# Substitutions in a nanobody against a Eubacteriales peptidase S1 domain-containing protein

The target is a peptidase S1 domain-containing protein from Eubacteriales, possibly a single domain of it: MIGWGTATLGNPSMKKCAFCKYWYDPTCEMIAPSTAGRWKYKMGVKRPCRLKKNVEMKSSISCSNFECKL

The starting nanobody, numbered sequentially rather than by an antibody scheme, was: QVKLQQSGGGLVQPGGSLRLSCAASESISSVNLMGWYRQAPGNQRELVATILRTGKIFYADSVKGRFTISRDNAKNTVYLQMNNLEPGDTAVYYCNLVRGESGLTFRQYWGQGTQVTVSS

Predicted starting complex, target first:
């Protein structure tokens, strides 16, 4: 059920909570690099977001306040 | 343009060690990530190791426990220490640097490549 989604550096596909510096993942375990310029993220994971009063957000959700943690 | 100058590499016997260096022409203290890739003849270029600005490190499974990526911000250099080398590690190794621009734009820079040969 839980799988990996993909994202590309510099592409809107990276605008997901998994890659956001405010989404709780201090050890960066919910993302990993794959090929050059390509990343993957664990789908279906929920974690608190600091910008939303620690409301849990799915890793795949987009946010207008996104700031890339990379 | 960031230029990446690689050094190290060469011919080594199985079980041996090598240290690769990749010096950047500009400061690396603020770059988003740096890493090493390799490409053997007939194969696609594959990830070896990546180090983020935060210090988080990723390794390919095939090199975990044997290879160590590190960086020295004062020397603008990233290293790959390769221990217990095997013939399957034979490849051209490429240094990679990714720097964020304004917005969500990233630029990638590549070193010239260095040959590592592990002969049995």
């Amino acid at each position: 059920m839980i799988g990996w989604g993909t994202a590309t550096l510099g592409n809107p596909s990276m605008k997901k909570c998994a890659f956001c510096k405010y989404w709780y993942d201090p050890t960066c375990e919910m993302i990993a690099p794959s090929t050059a310029g390509r990343w993957k993220y664990k789908m279906g994971v929920k974690r608190p977001c600091r910008l939303k009063k620690n409301v849990e957000m799915k890793s795949s959700i987009s946010c207008s306040n996104f700031e890339c943690k990379l | 343009q960031v230029k990446l100058q690689q050094s190290g590499g060469g011919l080594v016997q199985p079980g041996g060690s090598l240290r690769l260096s990749c010096a950047a022409s500009e400061s690396i203290s603020s770059v988003n990530l740096m890493g090493w890739y390799r490409q053997a003849p007939g194969n696609q270029r594959e990830l070896v190791a990546t180090i983020l600005r935060t210090g988080k490190i990723f390794y390919a499974d095939s090199v975990k426990g044997r290879f160590t990526i590190s960086r020295d911000n004062a020397k603008n250099t990233v290293y790959l220490q390769m221990n217990n080398l095997e013939p399957g590690d034979t490849a051209v190794y490429y240094c990679n640097l990714v720097r964020g621009e304004s917005g969500l734009t990233f630029r990638q820079y590549w070193g010239q490549g260095t040959q590592v040969t592990v002969s049995s």

All structures and binding outcomes here are computed predictions, and none was measured experimentally.

## 1. Leu52Phe

Leu52Phe, in the nanobody's CDR2, made the modelled interaction much weaker than in the starting design. Leu52 had rested against the target's Trp39 and Leu70, whereas the variant could not be placed reliably. Phenylalanine is also hydrophobic, but its rigid ring may have been too bulky for this space.

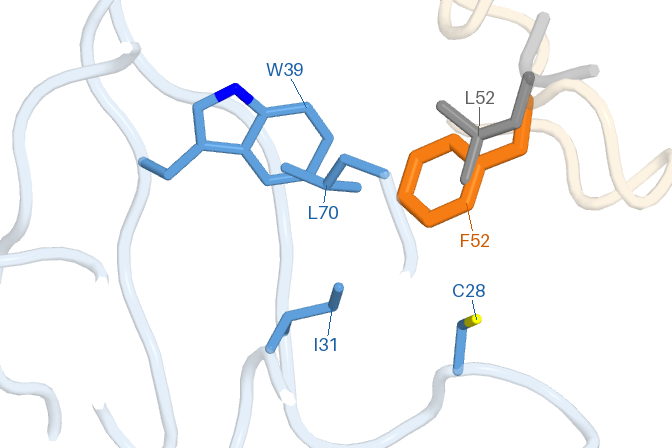
Leu52Phe near Trp39 and Leu70, with the old side chain gray, the new one orange and target residues blue. Each close-up shows one of several predicted models, with close polar atoms joined by dashes; some don't hold up in repeat predictions, and the text doesn't count them.

## 2. Phe58His

Predicted affinity fell with Phe58His, also in CDR2. The phenylalanine had covered the target's Ala32, Pro33 and Trp39. Histidine kept the alanine and proline and hydrogen-bonded to the backbone of target Ile31, but lost the tryptophan. Elsewhere, nanobody Thr50 and Gln108 gained contact with target Pro33 and Leu9, respectively. These gains apparently could not replace a larger, less polar ring against Trp39.

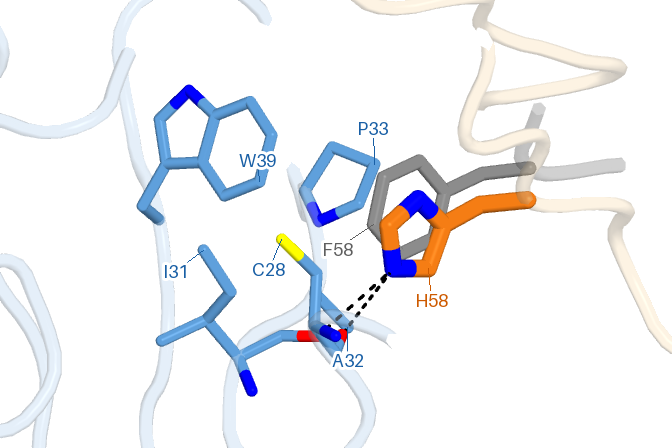
Phe58His beside target Ile31, Ala32, Pro33 and Trp39.

## 3. Asn32Phe

Asn32Phe, in CDR1, left the nanobody less likely to bind, by the model. Asn32 had lain against Leu70, the target chain's last residue, and hydrogen-bonded to its backbone. The variant had no dependable pose to inspect, but a phenyl ring cannot make that bond, which plausibly contributed.

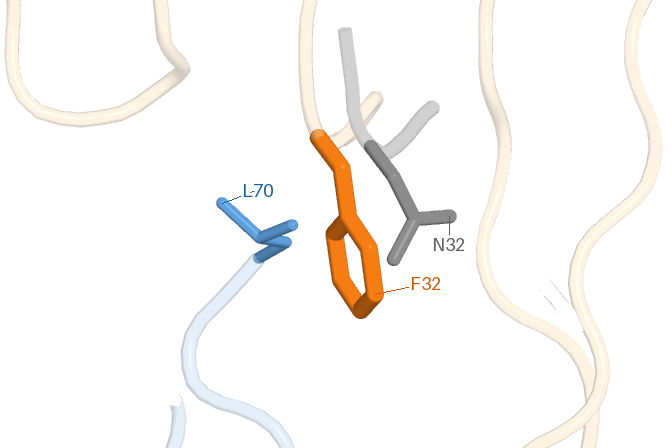
Asn32Phe next to target Leu70.

## 4. Gln108Arg

With Gln108Arg in CDR3, predicted affinity dropped sharply. Glutamine had only grazed the target's Leu9, Ala36 and Gly37, and the arginine variant found no convincing placement. Such light contacts hardly explain so large a loss. A long, positively charged side chain may have been unwelcome by this nonpolar patch, which adjoins the target's own Arg38.

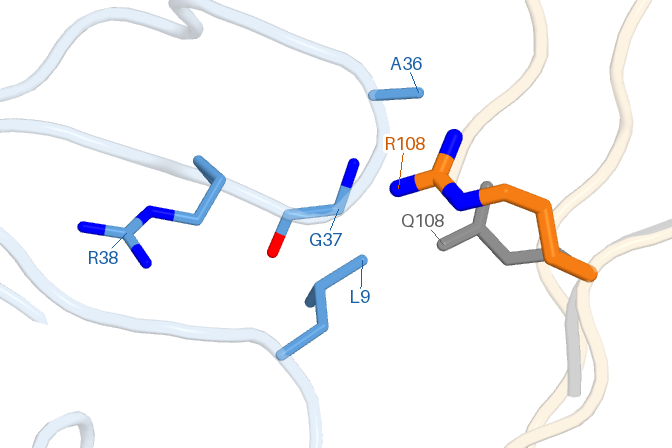
Gln108Arg near target Leu9, Ala36, Gly37 and Arg38, with the variant laid onto the earlier design's pose.

## 5. Thr50Asn

The modelled interaction weakened when Thr50Asn was introduced in CDR2. Threonine had brushed the target's Pro33, and asparagine brushed both Pro33 and Trp39. Trading a methyl-bearing side chain for a polar amide probably suited these rings poorly, although the contacts alone did not show why.

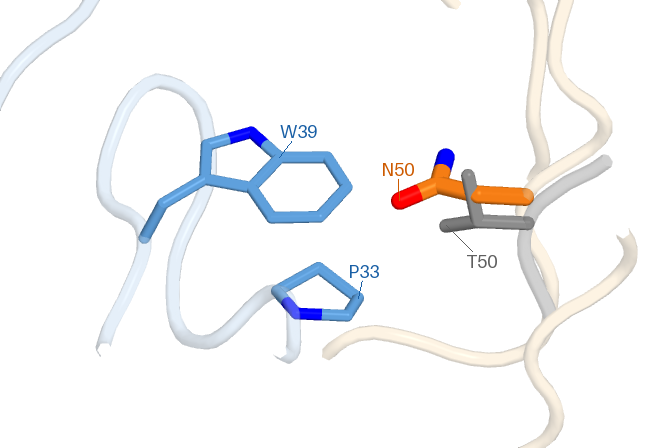
Thr50Asn alongside target Pro33 and Trp39.

## 6. Leu104Met

Leu104Met, in CDR3, left predicted affinity about where it was. Both residues sat against the target's Lys15 and Phe66. Either hydrophobic side chain can lie along a lysine's aliphatic stem or an aromatic ring, which may explain the tolerance. Leucine was retained.

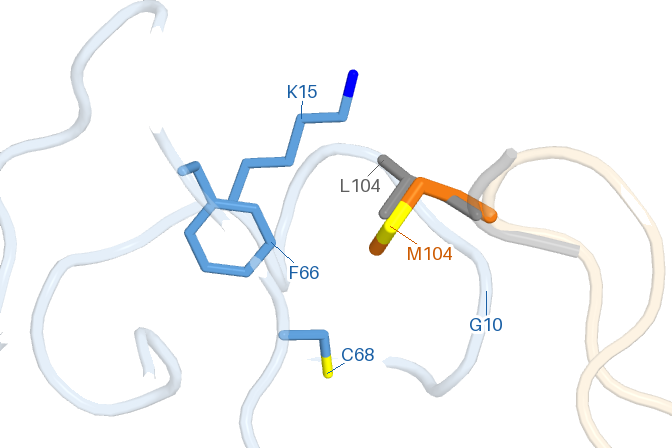
Leu104Met among target Gly10, Lys15, Phe66 and Cys68.

## 7. Lys56Ser

By the model, Lys56Ser in CDR2 made binding less likely. Lysine had leaned on the target's Cys28 and hydrogen-bonded to the backbone of Thr27. Serine preserved the cysteine contact but not the bond. It was presumably too short to reach, and it also gave up lysine's charge and long hydrocarbon stem.

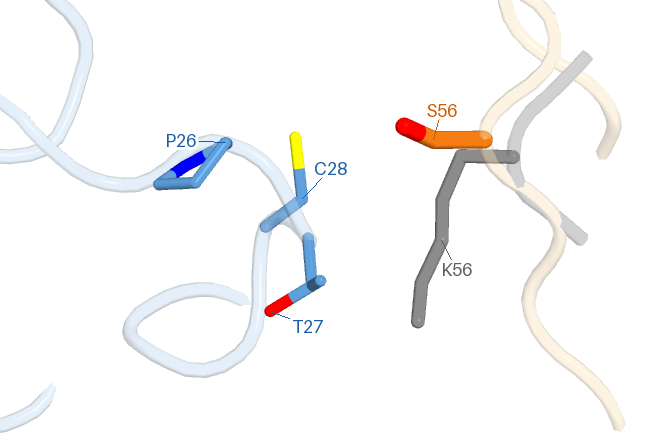
Lys56Ser near target Pro26, Thr27 and Cys28.

## 8. Leu52Val

Leu52Val lowered predicted affinity. Where leucine had sat snugly against the target's Trp39 and Leu70, the shorter valine only skimmed them, and closer contact between nanobody Thr50 and target Pro33 did not compensate. Together with the phenylalanine variant, this suggested that size and shape mattered here as well as hydrophobicity.

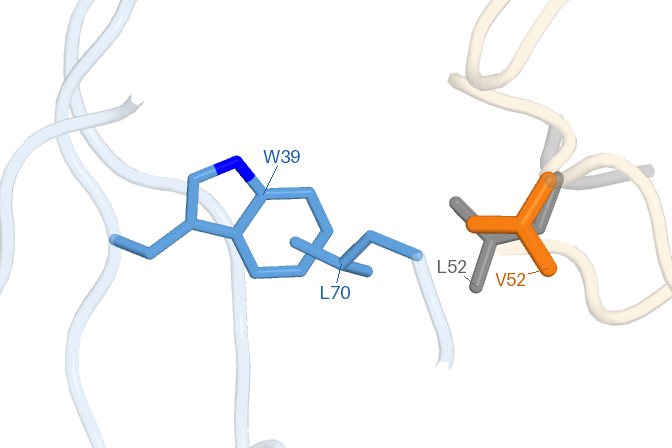
Leu52Val facing target Trp39 and Leu70.

## 9. Gly103Asp

After Gly103Asp in CDR3, the modelled interaction was essentially unchanged. Glycine had made no consistent contact, and aspartate reached only the fringes of target Phe66 and Cys68. The added charge probably stayed exposed to solvent, where it would neither help nor cost much. The substitution was not kept.

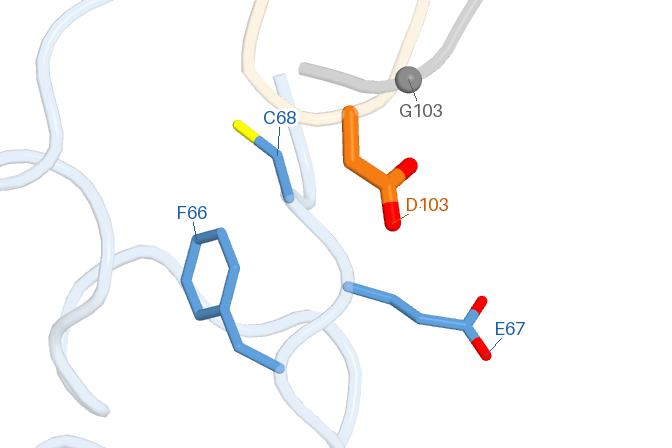
Gly103Asp near target Phe66, Glu67 and Cys68, with the old nanobody laid onto the new pose.

## 10. Leu52Pro

Leu52Pro made the nanobody far less likely to bind, by the model. Leucine's fit against target Trp39 and Leu70 gave way to an uncertain pose. Proline lacks leucine's reach, restricts the backbone and has no amide hydrogen, so it may have distorted CDR2 as well as removing hydrophobic contact.

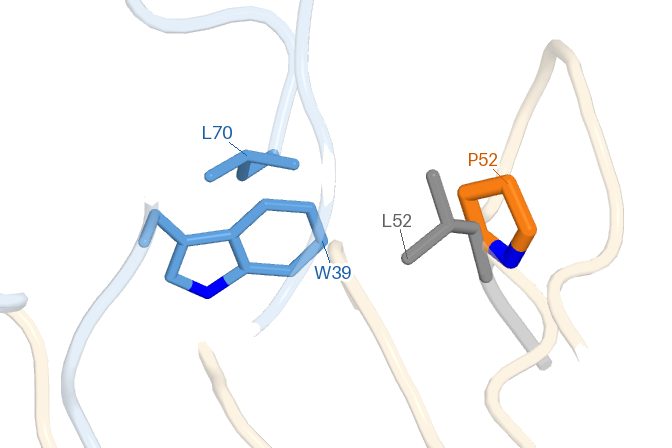
Leu52Pro by target Trp39 and Leu70.

## 11. Met34Leu

Predicted affinity held steady with Met34Leu in CDR1. Neither residue consistently touched the target, so a conservative exchange here would be expected to matter little. Nanobody Thr50 again settled against target Pro33, without evident benefit. The starting sequence remained the best design so far.

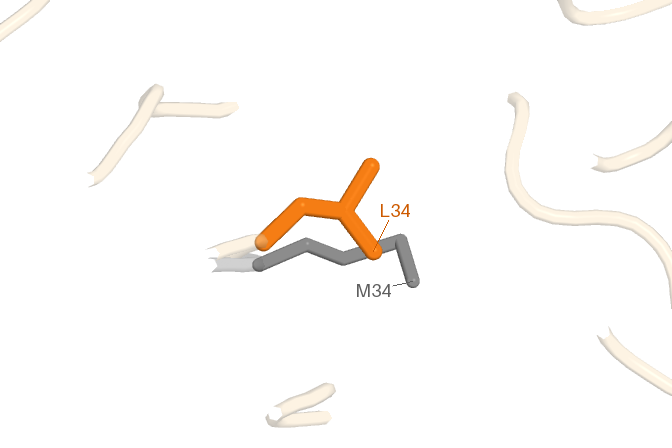
Met34Leu, with no target residue close enough to be drawn.

## 12. Leu33Ile

Leu33Ile, in CDR1, made the modelled interaction stronger. Leucine had contacted only Trp39 on the target, while isoleucine also engaged Leu9 and Leu70. The two residues are isomers, so the gain likely came from shape, with branching nearer the backbone fitting this hydrophobic cluster better. Nanobody Thr50 also closed onto target Pro33, but that had happened before without any gain. This variant became the best design so far.

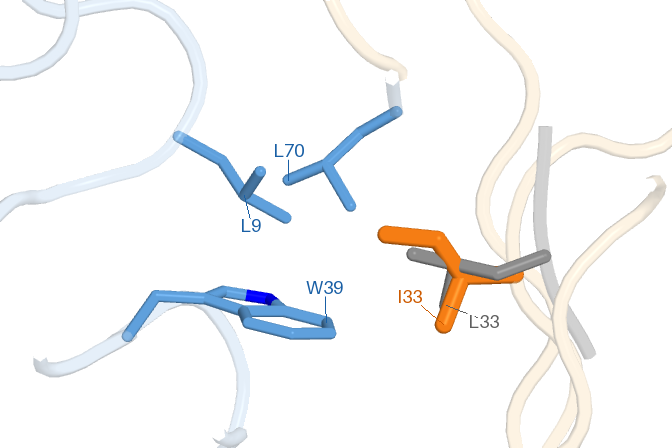
Leu33Ile amid target Leu9, Trp39 and Leu70.

## 13. Thr54Ile

Added to the Ile33 design, Thr54Ile in CDR2 produced no clear change in predicted affinity. Threonine had made no lasting contact, and isoleucine just reached the target's Pro26 and Cys28. Nanobody Phe58 gained contact with target Ile31, while nanobody Lys56 lost its hydrogen bond to target Thr27. These changes may have offset one another, or each may have mattered little. Thr54 stayed.

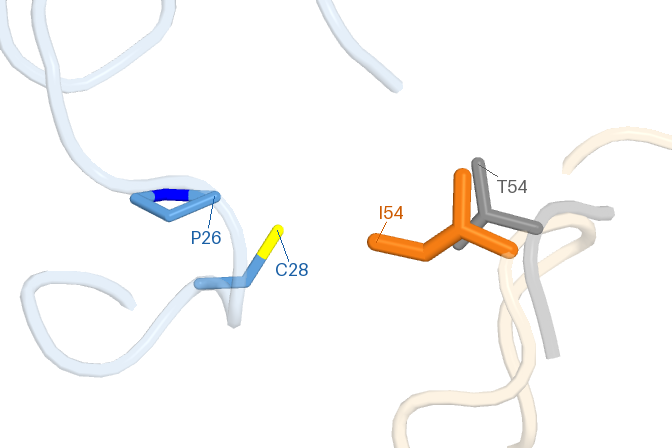
Thr54Ile near target Pro26 and Cys28.

## 14. Thr50Ser

Thr50Ser weakened the modelled interaction relative to the Ile33 design. There, threonine had pressed against the target's Pro33, which serine scarcely touched. Serine keeps the hydroxyl but lacks the methyl group. As with asparagine, the result pointed to the value of threonine's small nonpolar surface beside the proline ring.

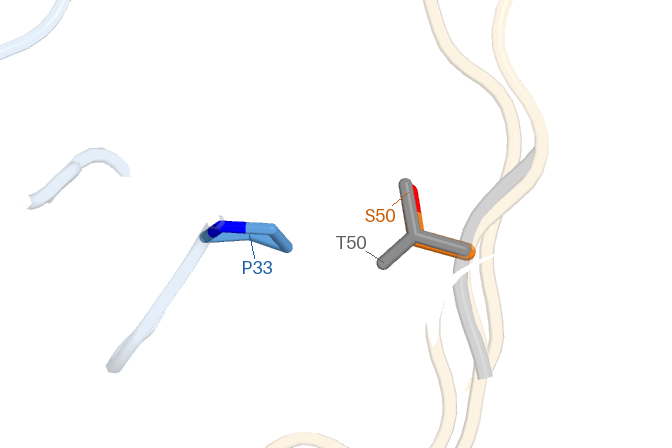
Thr50Ser beside target Pro33.

## 15. Gln108Met

Predicted affinity rose when Gln108Met was added to the Ile33 design. Glutamine had made only glancing contact with the target's Gly37, whereas methionine settled onto Ala36. Methionine is similar in length but nonpolar, so it could plausibly cover the alanine's methyl group without burying an amide or, as arginine might have, a charge. The substitution was carried forward into the best design so far.

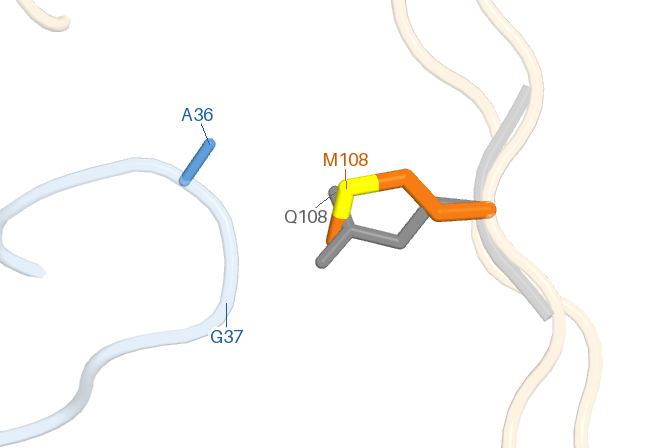
Gln108Met next to target Ala36 and Gly37.

## 16. Thr54Ile

On the design carrying Ile33 and Met108, Thr54Ile left the nanobody about as likely to bind, by the model. Isoleucine again grazed target Pro26 and Cys28, where threonine had no stable contact, and nanobody Phe58 again picked up target Ile31. This time no loss of the Lys56 hydrogen bond appeared, which suggested that the added contacts were themselves worth little. Threonine was kept.

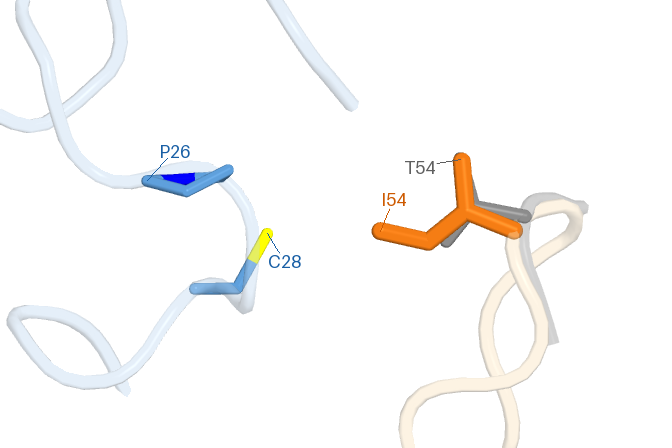
Thr54Ile with target Pro26 and Cys28.

## What the target wants from a binder

The best design overall combined Leu33Ile and Gln108Met: QVKLQQSGGGLVQPGGSLRLSCAASESISSVNIMGWYRQAPGNQRELVATILRTGKIFYADSVKGRFTISRDNAKNTVYLQMNNLEPGDTAVYYCNLVRGESGLTFRMYWGQGTQVTVSS

Its predicted affinity was far higher than that of the starting design, although the modelled interface carried only moderate confidence.

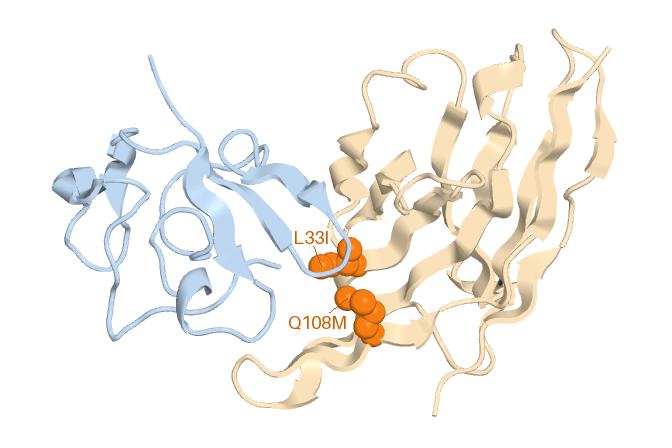
The final complex, with the target pale blue, the nanobody pale orange and the side chains that differ from the start as orange spheres.

The predictions favor closely fitted nonpolar side chains around the target's Trp39, Leu70, Leu9 and Pro33. On the nanobody, that means isoleucine at 33, leucine at 52, phenylalanine at 58 and threonine at 50, with methionine at 108 to cover target Ala36. They also favor Asn32 and Lys56, whose polar groups reached the target's backbone at Leu70 and Thr27.

Nanobody position 104 accepted leucine or methionine against target Lys15 and Phe66, and in the final model Leu104 also made a backbone-to-backbone hydrogen bond with target Gly10. Further support came from nanobody Val98 and Phe106 on target Leu9, framework Leu47 on target Pro33, and framework Tyr37 and Trp110 on target Ala36. These supporting residues were never varied, so their preferences remain unknown.

The predictions argue most strongly against phenylalanine or proline at nanobody position 52 and arginine at 108. They also disfavor valine at 52, histidine at 58, serine or asparagine at 50, phenylalanine at 32 and serine at 56. Substitutions at 34, 54 and 103, which touched the target lightly or not at all, made little difference. Both predicted gains came from improving the hydrophobic fit of a residue already at the interface.